# Reading a minibinder interface on a zinc ribbon protein

The target, a ChsH2 rubredoxin-like zinc ribbon domain-containing protein from Nitrosopumilaceae: MNFESELKKGIFMISECTHCNETVWPPSEYCNRCFKEVSWGKSPSEGKIMEFSRQNKNYFCLVEIKKGVRIIGSISSGTPNIGQNIRLDRCGIKDGNYFFEMSLI

The starting design, an 89-residue minibinder: GFKVKLSGSGDKFSFLVAQYEDEDDENPQVFKFSSEKNVQELIDFAKMFLQQLGNLLSDDLKKAIEEAIKILEEEYLDSDEVEIIPSKN

The site lies mostly on target strands. Binder strand 3 and its flanking loops meet the target stretch from Glu51 to Gln55. Binder helix 1 covers the target's Phe60, Leu62 and Ile72 and reaches toward its Tyr98 and Phe100. Every structure and effect described here comes from computational prediction, not from measurement.

## Strand 3 and the neighboring helix

What happens when V30A and F33Y are made together in strand 3?

Prediction: The variant ranks better than the start and becomes the current lead. Binder position 30 only grazes the target, as valine or alanine. Binder Phe33 packs against the target's Leu62 and Ile72, whereas Tyr33 rests on Leu62 and Glu51 and hydrogen bonds to the backbone of target Phe60. Binder Ser35 also changes partners, from target Arg70 to Glu51. Tyrosine adds a hydroxyl while keeping the ring, which plausibly helps, though the two mutations are not separated.

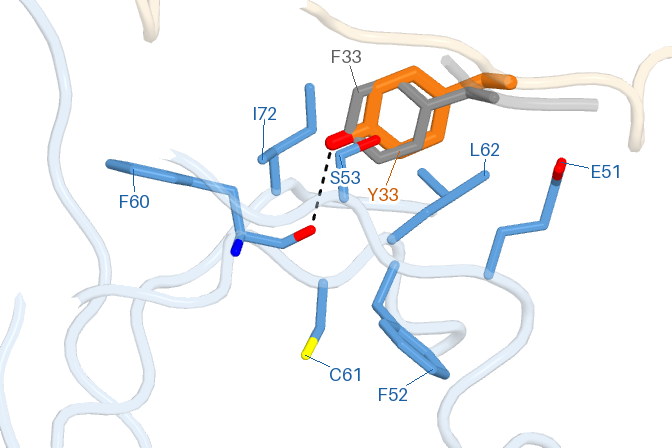
F33Y among target Glu51, Phe60, Leu62 and Ile72, with the old side chain in gray, the new one in orange and target residues in blue. Dashes in these pictures mark polar contacts in a single prediction; the discussion ignores those that don't recur across predictions.

How does the lead respond to K32R in strand 3 with L53F in helix 1?

Prediction: It is predicted to bind worse. The backbone hydrogen bond from binder Lys32 to target Ser53 is absent with arginine, and binder Tyr33 loses its bond to the target backbone. Binder Phe53 covers target Phe60 and Ile72 just as leucine does, so the larger ring finds no new packing partner while the strand seems to loosen.

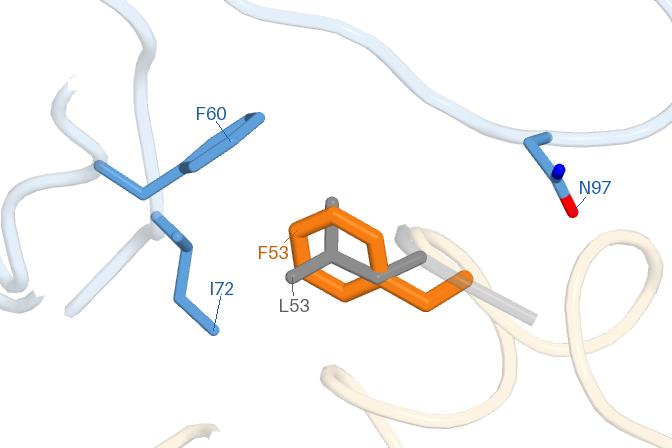
L53F beside target Phe60, Ile72 and Asn97.

What about F45I alone, in helix 1?

Prediction: The calculation strongly disfavors it. Binder Phe45 lies across the target's Leu62 and Ile72, and with isoleucine no reliable complex emerges. Both side chains are hydrophobic, so shape probably matters: isoleucine has less reach, and its branch near the backbone suits a helix less well.

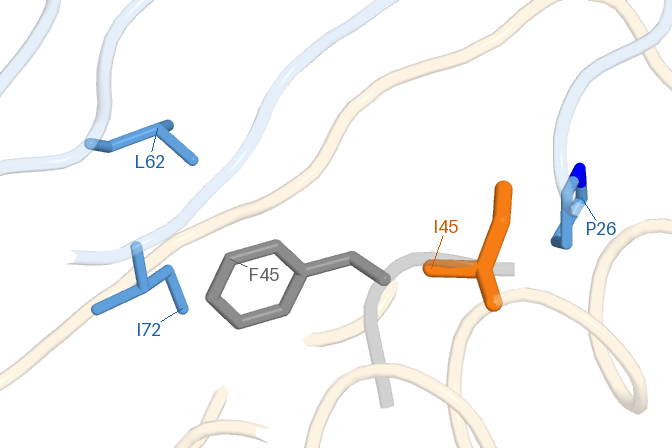
F45I with target Pro26, Leu62 and Ile72.

How do the helix 1 mutations D44E and L53N fare together?

Prediction: They rank far worse, and the binder's placement becomes uncertain. D44E lengthens an acidic side chain that touches target Pro26. L53N puts a polar amide where leucine covers target Phe60 and Ile72. Burying an amide without hydrogen bond partners is costly, making L53N the likelier cause, though that is an inference.

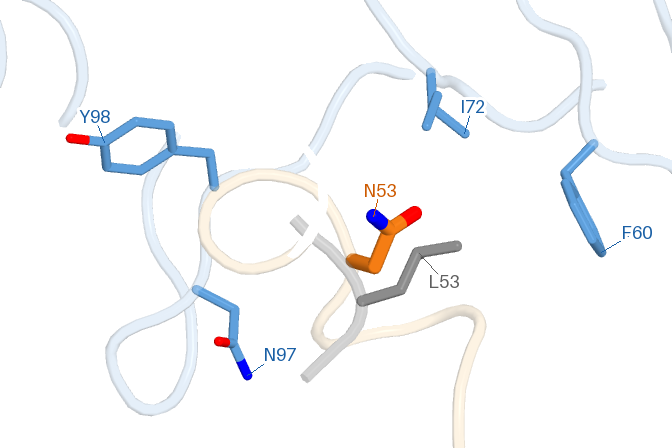
L53N near target Phe60, Ile72, Asn97 and Tyr98.

## The loops and the helix face

Does S35T, in the loop after strand 3, make a difference?

Prediction: The variant is predicted to bind worse. Binder Ser35 hydrogen bonds to target Glu51 through both backbone and side chain, while Thr35 holds no lasting contact. Binder Tyr33 also loses its packing on Glu51 and its bond to the target backbone. Threonine keeps the hydroxyl, so its extra methyl may be disturbing the loop's shape.

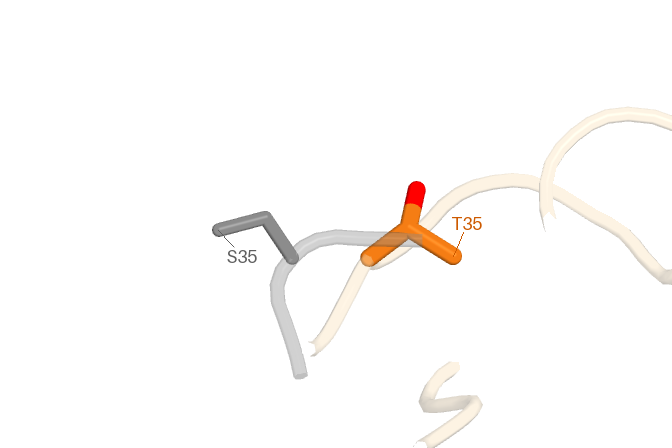
S35T, with the old binder overlaid on the new pose and no target residue near enough to draw.

Where does the helix 1 pair Q52F and L56N rank?

Prediction: It ranks worse than the current lead. Binder Gln52 packs against target Ile72 and Phe100 and hydrogen bonds to the Ile72 backbone. Phenylalanine extends the packing to target Ile71 and Tyr98 but cannot make that bond. Binder Asn56 gives up leucine's contact with target Phe60 for a hydrogen bond to target Gln55. Either trade could be responsible, and touching more residues does not guarantee a better fit.

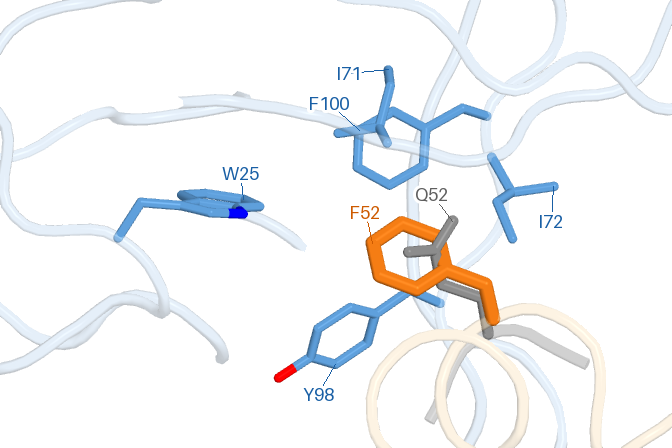
Q52F among target Ile71, Ile72, Tyr98 and Phe100.

What follows from A30T in strand 3 and M48L in helix 1?

Prediction: The pair is heavily disfavored by the calculation. Binder Thr30 stays at the margin, but binder Leu48 loses methionine's packing against target Pro26 and Tyr98. Hydrogen bonds from binder Tyr33, Ser34 and Ser35 disappear too. Methionine's long, flexible chain may reach where branched leucine cannot, although A30T could contribute.

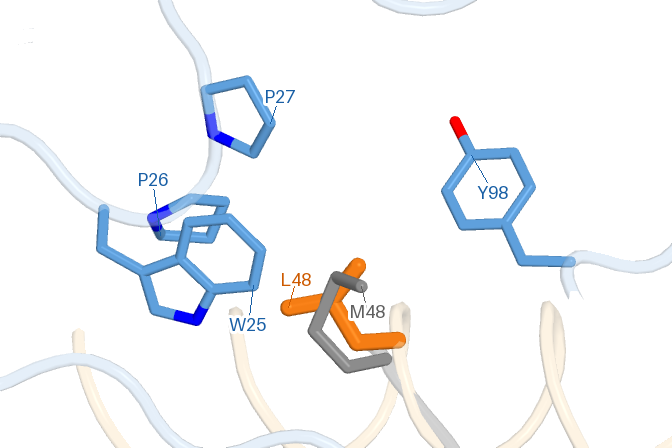
M48L beside target Trp25, Pro26 and Tyr98.

And if Y33F is combined with M48Q?

Prediction: The variant ranks worse. Binder Phe33 still rests on target Glu51 and Leu62 but lacks tyrosine's bond to the Phe60 backbone. Binder Gln48 exchanges methionine's packing for a hydrogen bond to the backbone of target Arg70, and binder Ser35 lets go of Glu51. This agrees with a useful hydroxyl at position 33, without isolating it.

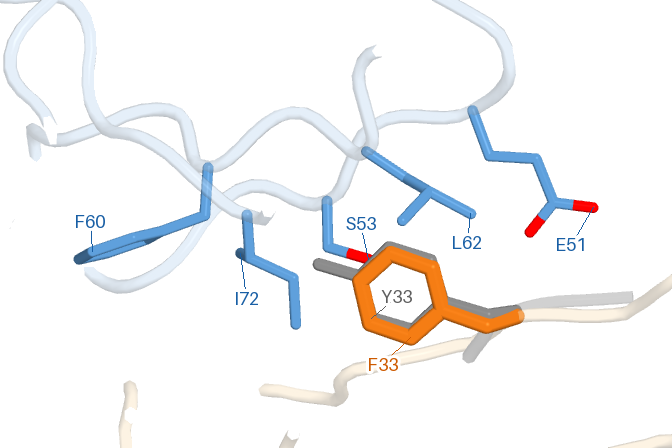
Y33F with target Glu51, Phe60 and Leu62.

What comes of Q29D, just before strand 3, with L61A in helix 2?

Prediction: The variant is predicted to bind better, and it becomes the current lead with V30A and F33Y retained. Binder Gln29 packs on and hydrogen bonds to target Gln55. Asp29 keeps the packing and bonds to the backbone of target Asn56, a natural role for a short carboxylate beside a loop. Binder Tyr33 gains contact with target Ser53. Binder position 61 has no stable target contact either way, so any share it has in the gain is presumably indirect.

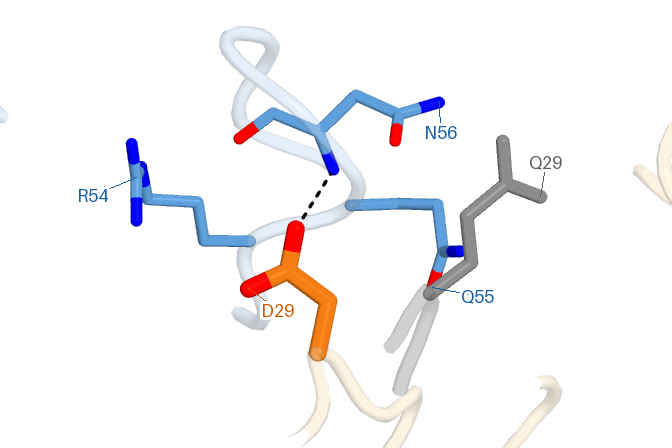
Q29D near target Arg54, Gln55 and Asn56, with the old binder overlaid on the new pose.

How does this lead take Y33R together with M48F?

Prediction: It ranks far worse, with no dependable binding geometry. Arginine replaces the binder ring lying against target Leu62 and its neighbors with a flexible, charged chain. Phenylalanine puts a rigid ring where binder Met48 now touches target Ile72. Burying the charge or crowding the helix could each explain the result.

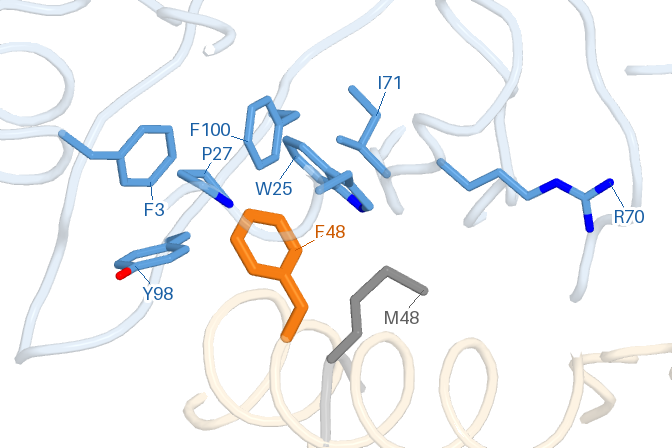
M48F among target Trp25, Arg70, Ile71, Tyr98 and Phe100.

What does E36M do in the loop after strand 3?

Prediction: The calculation favors it, and the mutation joins the current lead. Binder Glu36 sits close to target Glu51, bringing like charges together. Met36 makes no steady contact of its own, but neighboring Ser35 gains a backbone hydrogen bond to target Arg70. The benefit probably comes from relieving repulsion, so methionine may not be the only residue that would serve.

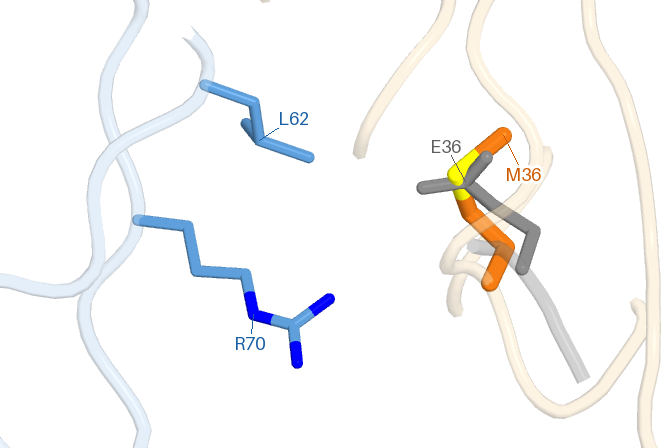
E36M with target Leu62 and Arg70.

## Around the target's Phe60

What is the effect of F31I in strand 3?

Prediction: The variant is predicted to bind worse. Binder Phe31 packs against target Gln55 and Phe60. Isoleucine keeps Gln55 and picks up target Ser53, but no longer packs on Phe60. Although isoleucine generally suits strands, this spot seems to prefer the reach and flat face of a ring.

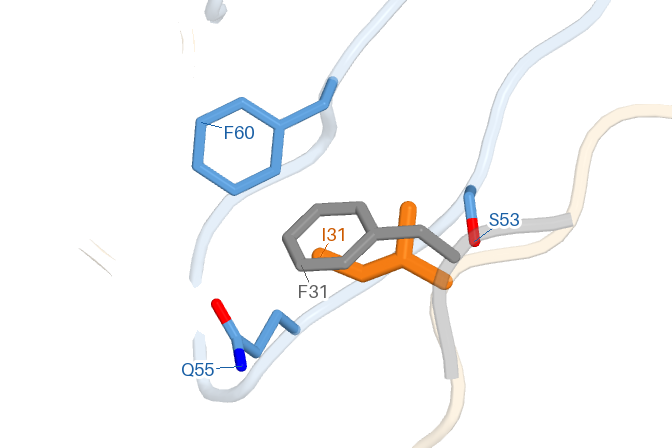
F31I beside target Ser53, Gln55 and Phe60.

What if F31Q is paired with L56V in helix 1?

Prediction: This pair ranks worse. Binder Gln31 does reach target Phe60 and adds a hydrogen bond to target Gln55, but an amide may be a poor stand-in for an aromatic ring. The shorter binder Val56 loses leucine's contact with Phe60. Binder Tyr33 also loses its bond to the Phe60 backbone, and binder Phe49 leaves target Ile72, so the changes spread beyond both mutations.

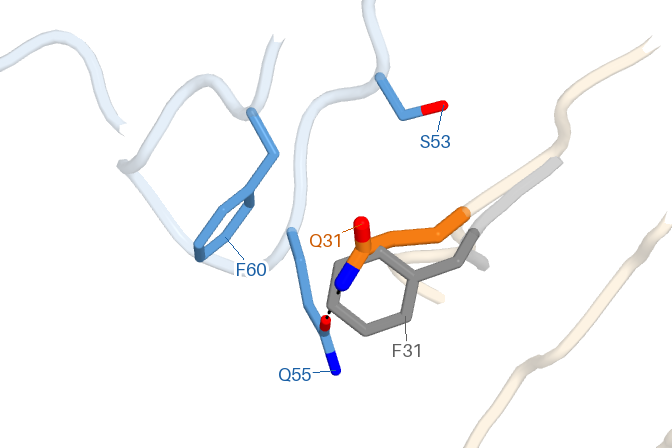
F31Q with target Ser53, Gln55 and Phe60.

How do A30I and F31P fare side by side in strand 3?

Prediction: They are strongly disfavored, and the binder shifts on the target. Binder Ile30 has no persistent contact, and Pro31 merely brushes target Ser53 in place of phenylalanine's packing. Binder Lys32 and Tyr33 lose their hydrogen bonds to target Ser53 and Phe60, respectively. Proline lacks a backbone NH and fits poorly in strands, so it may distort the strand as well as remove the ring.

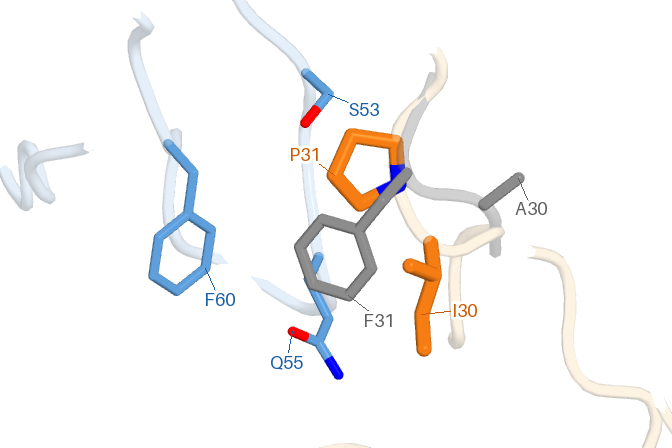
A30I and F31P near target Ser53, Gln55 and Phe60.

## Helix 1 and the strand edge

What does F49E in helix 1 bring?

Prediction: The variant is predicted to bind much worse. Binder Phe49 packs against target Ile72, which glutamate hardly touches. New backbone hydrogen bonds from binder Leu50, Gln51 and Asn55 to target Asn97 do not compensate. A carboxylate is probably costly on this hydrophobic face, and losing the ring may also weaken the binder's own core.

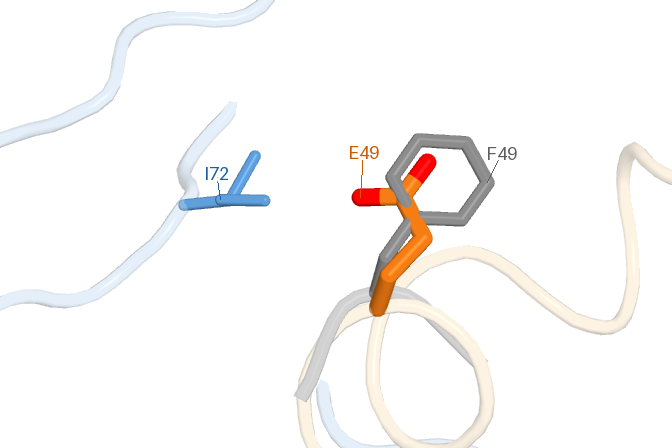
F49E beside target Ile72.

What happens with F31T and Q52M in one variant?

Prediction: It ranks far worse. Binder Thr31 packs only on target Ser53, giving up Gln55 and Phe60. Binder Met52, like phenylalanine earlier, spreads over target Ile71, Ile72, Tyr98 and Phe100 without the hydrogen bond to the Ile72 backbone. Binder Lys32 loses its backbone bond to Ser53 as well. Both mutations repeat losses seen before, and their shares cannot be separated.

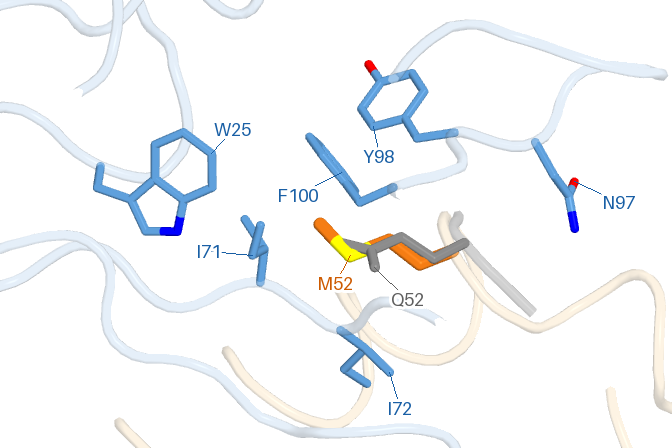
Q52M among target Ile71, Ile72, Tyr98 and Phe100.

How does S34K, just after strand 3, compare with the lead?

Prediction: It ranks about the same and is not carried forward. Serine and lysine both hydrogen bond to target Glu51 through the binder backbone, which likely explains the tolerance. The new positive charge forms no salt bridge with Glu51 in the model.

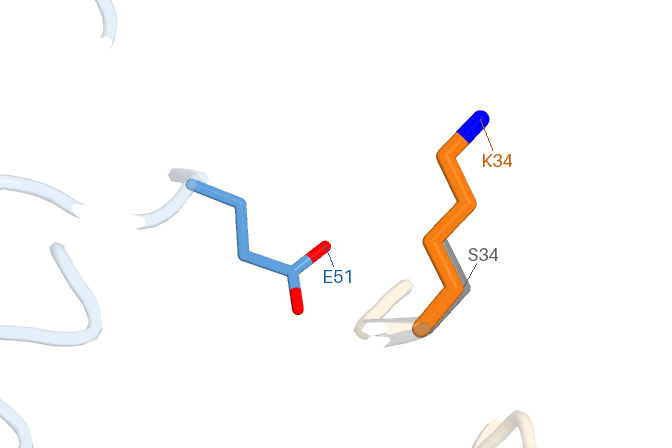
S34K next to target Glu51.

What about Q52K on its own, in helix 1?

Prediction: The calculation disfavors it sharply and gives no trustworthy placement for the binder. Binder Gln52 tucks a neutral amide against target Ile72 and Phe100, where it bonds to the target backbone. Lysine can donate hydrogen bonds too, but would bring a charge into largely hydrophobic surroundings. Together with the phenylalanine and methionine variants, this suggests a need for polarity without charge.

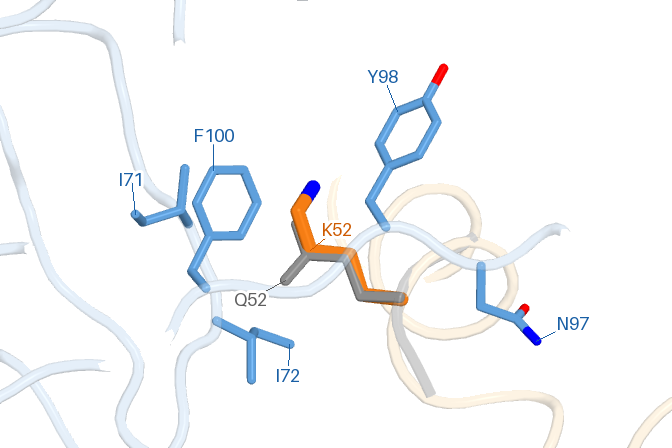
Q52K near target Ile72, Asn97, Tyr98 and Phe100.

## The whole interface

The best design overall carries Q29D, V30A, F33Y, E36M and L61A. It ranks far better than the start, and its interface is predicted with confidence.

Its sequence: GFKVKLSGSGDKFSFLVAQYEDEDDENPDAFKYSSMKNVQELIDFAKMFLQQLGNLLSDDAKKAIEEAIKILEEEYLDSDEVEIIPSKN

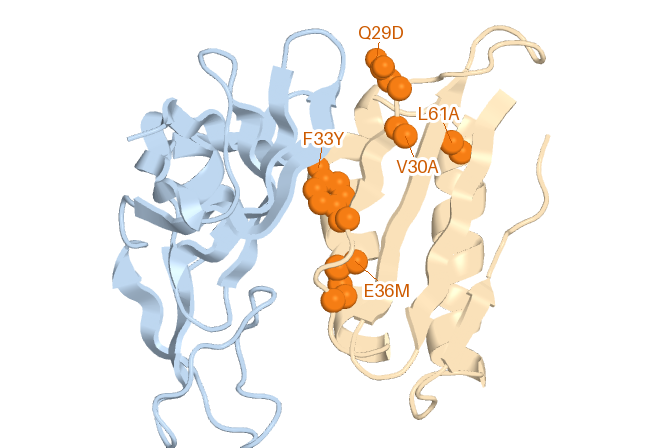
The final complex, with the target in pale blue, the binder in pale orange and side chains that differ from the start as orange spheres.

So what does this target want? The predictions favor hydrophobic cover over its Phe60, Leu62 and Ile72. Single mutations support phenylalanine at binder positions 31, 45 and 49. The case for keeping binder Met48, Leu53 and Leu56 rests on paired mutations and is less certain.

They also favor well-placed polar groups: binder Gln52 bonding to the backbone of target Ile72, binder Ser35 to target Glu51 and, on paired evidence, binder Tyr33 and Asp29 to the backbones of target Phe60 and Asn56. Binder Gln51 and Asn55 hold the target's Gly96 to Tyr98 stretch but go untested, while binder position 34 works through its backbone and tolerates lysine.

The calculations argue against an acid at binder position 36 near target Glu51, charges at binder positions 49 and 52, branched substitutes for the rings at 31 and 45, and changes that unsettle the hydrogen bonds along strand 3 and the loop that follows it.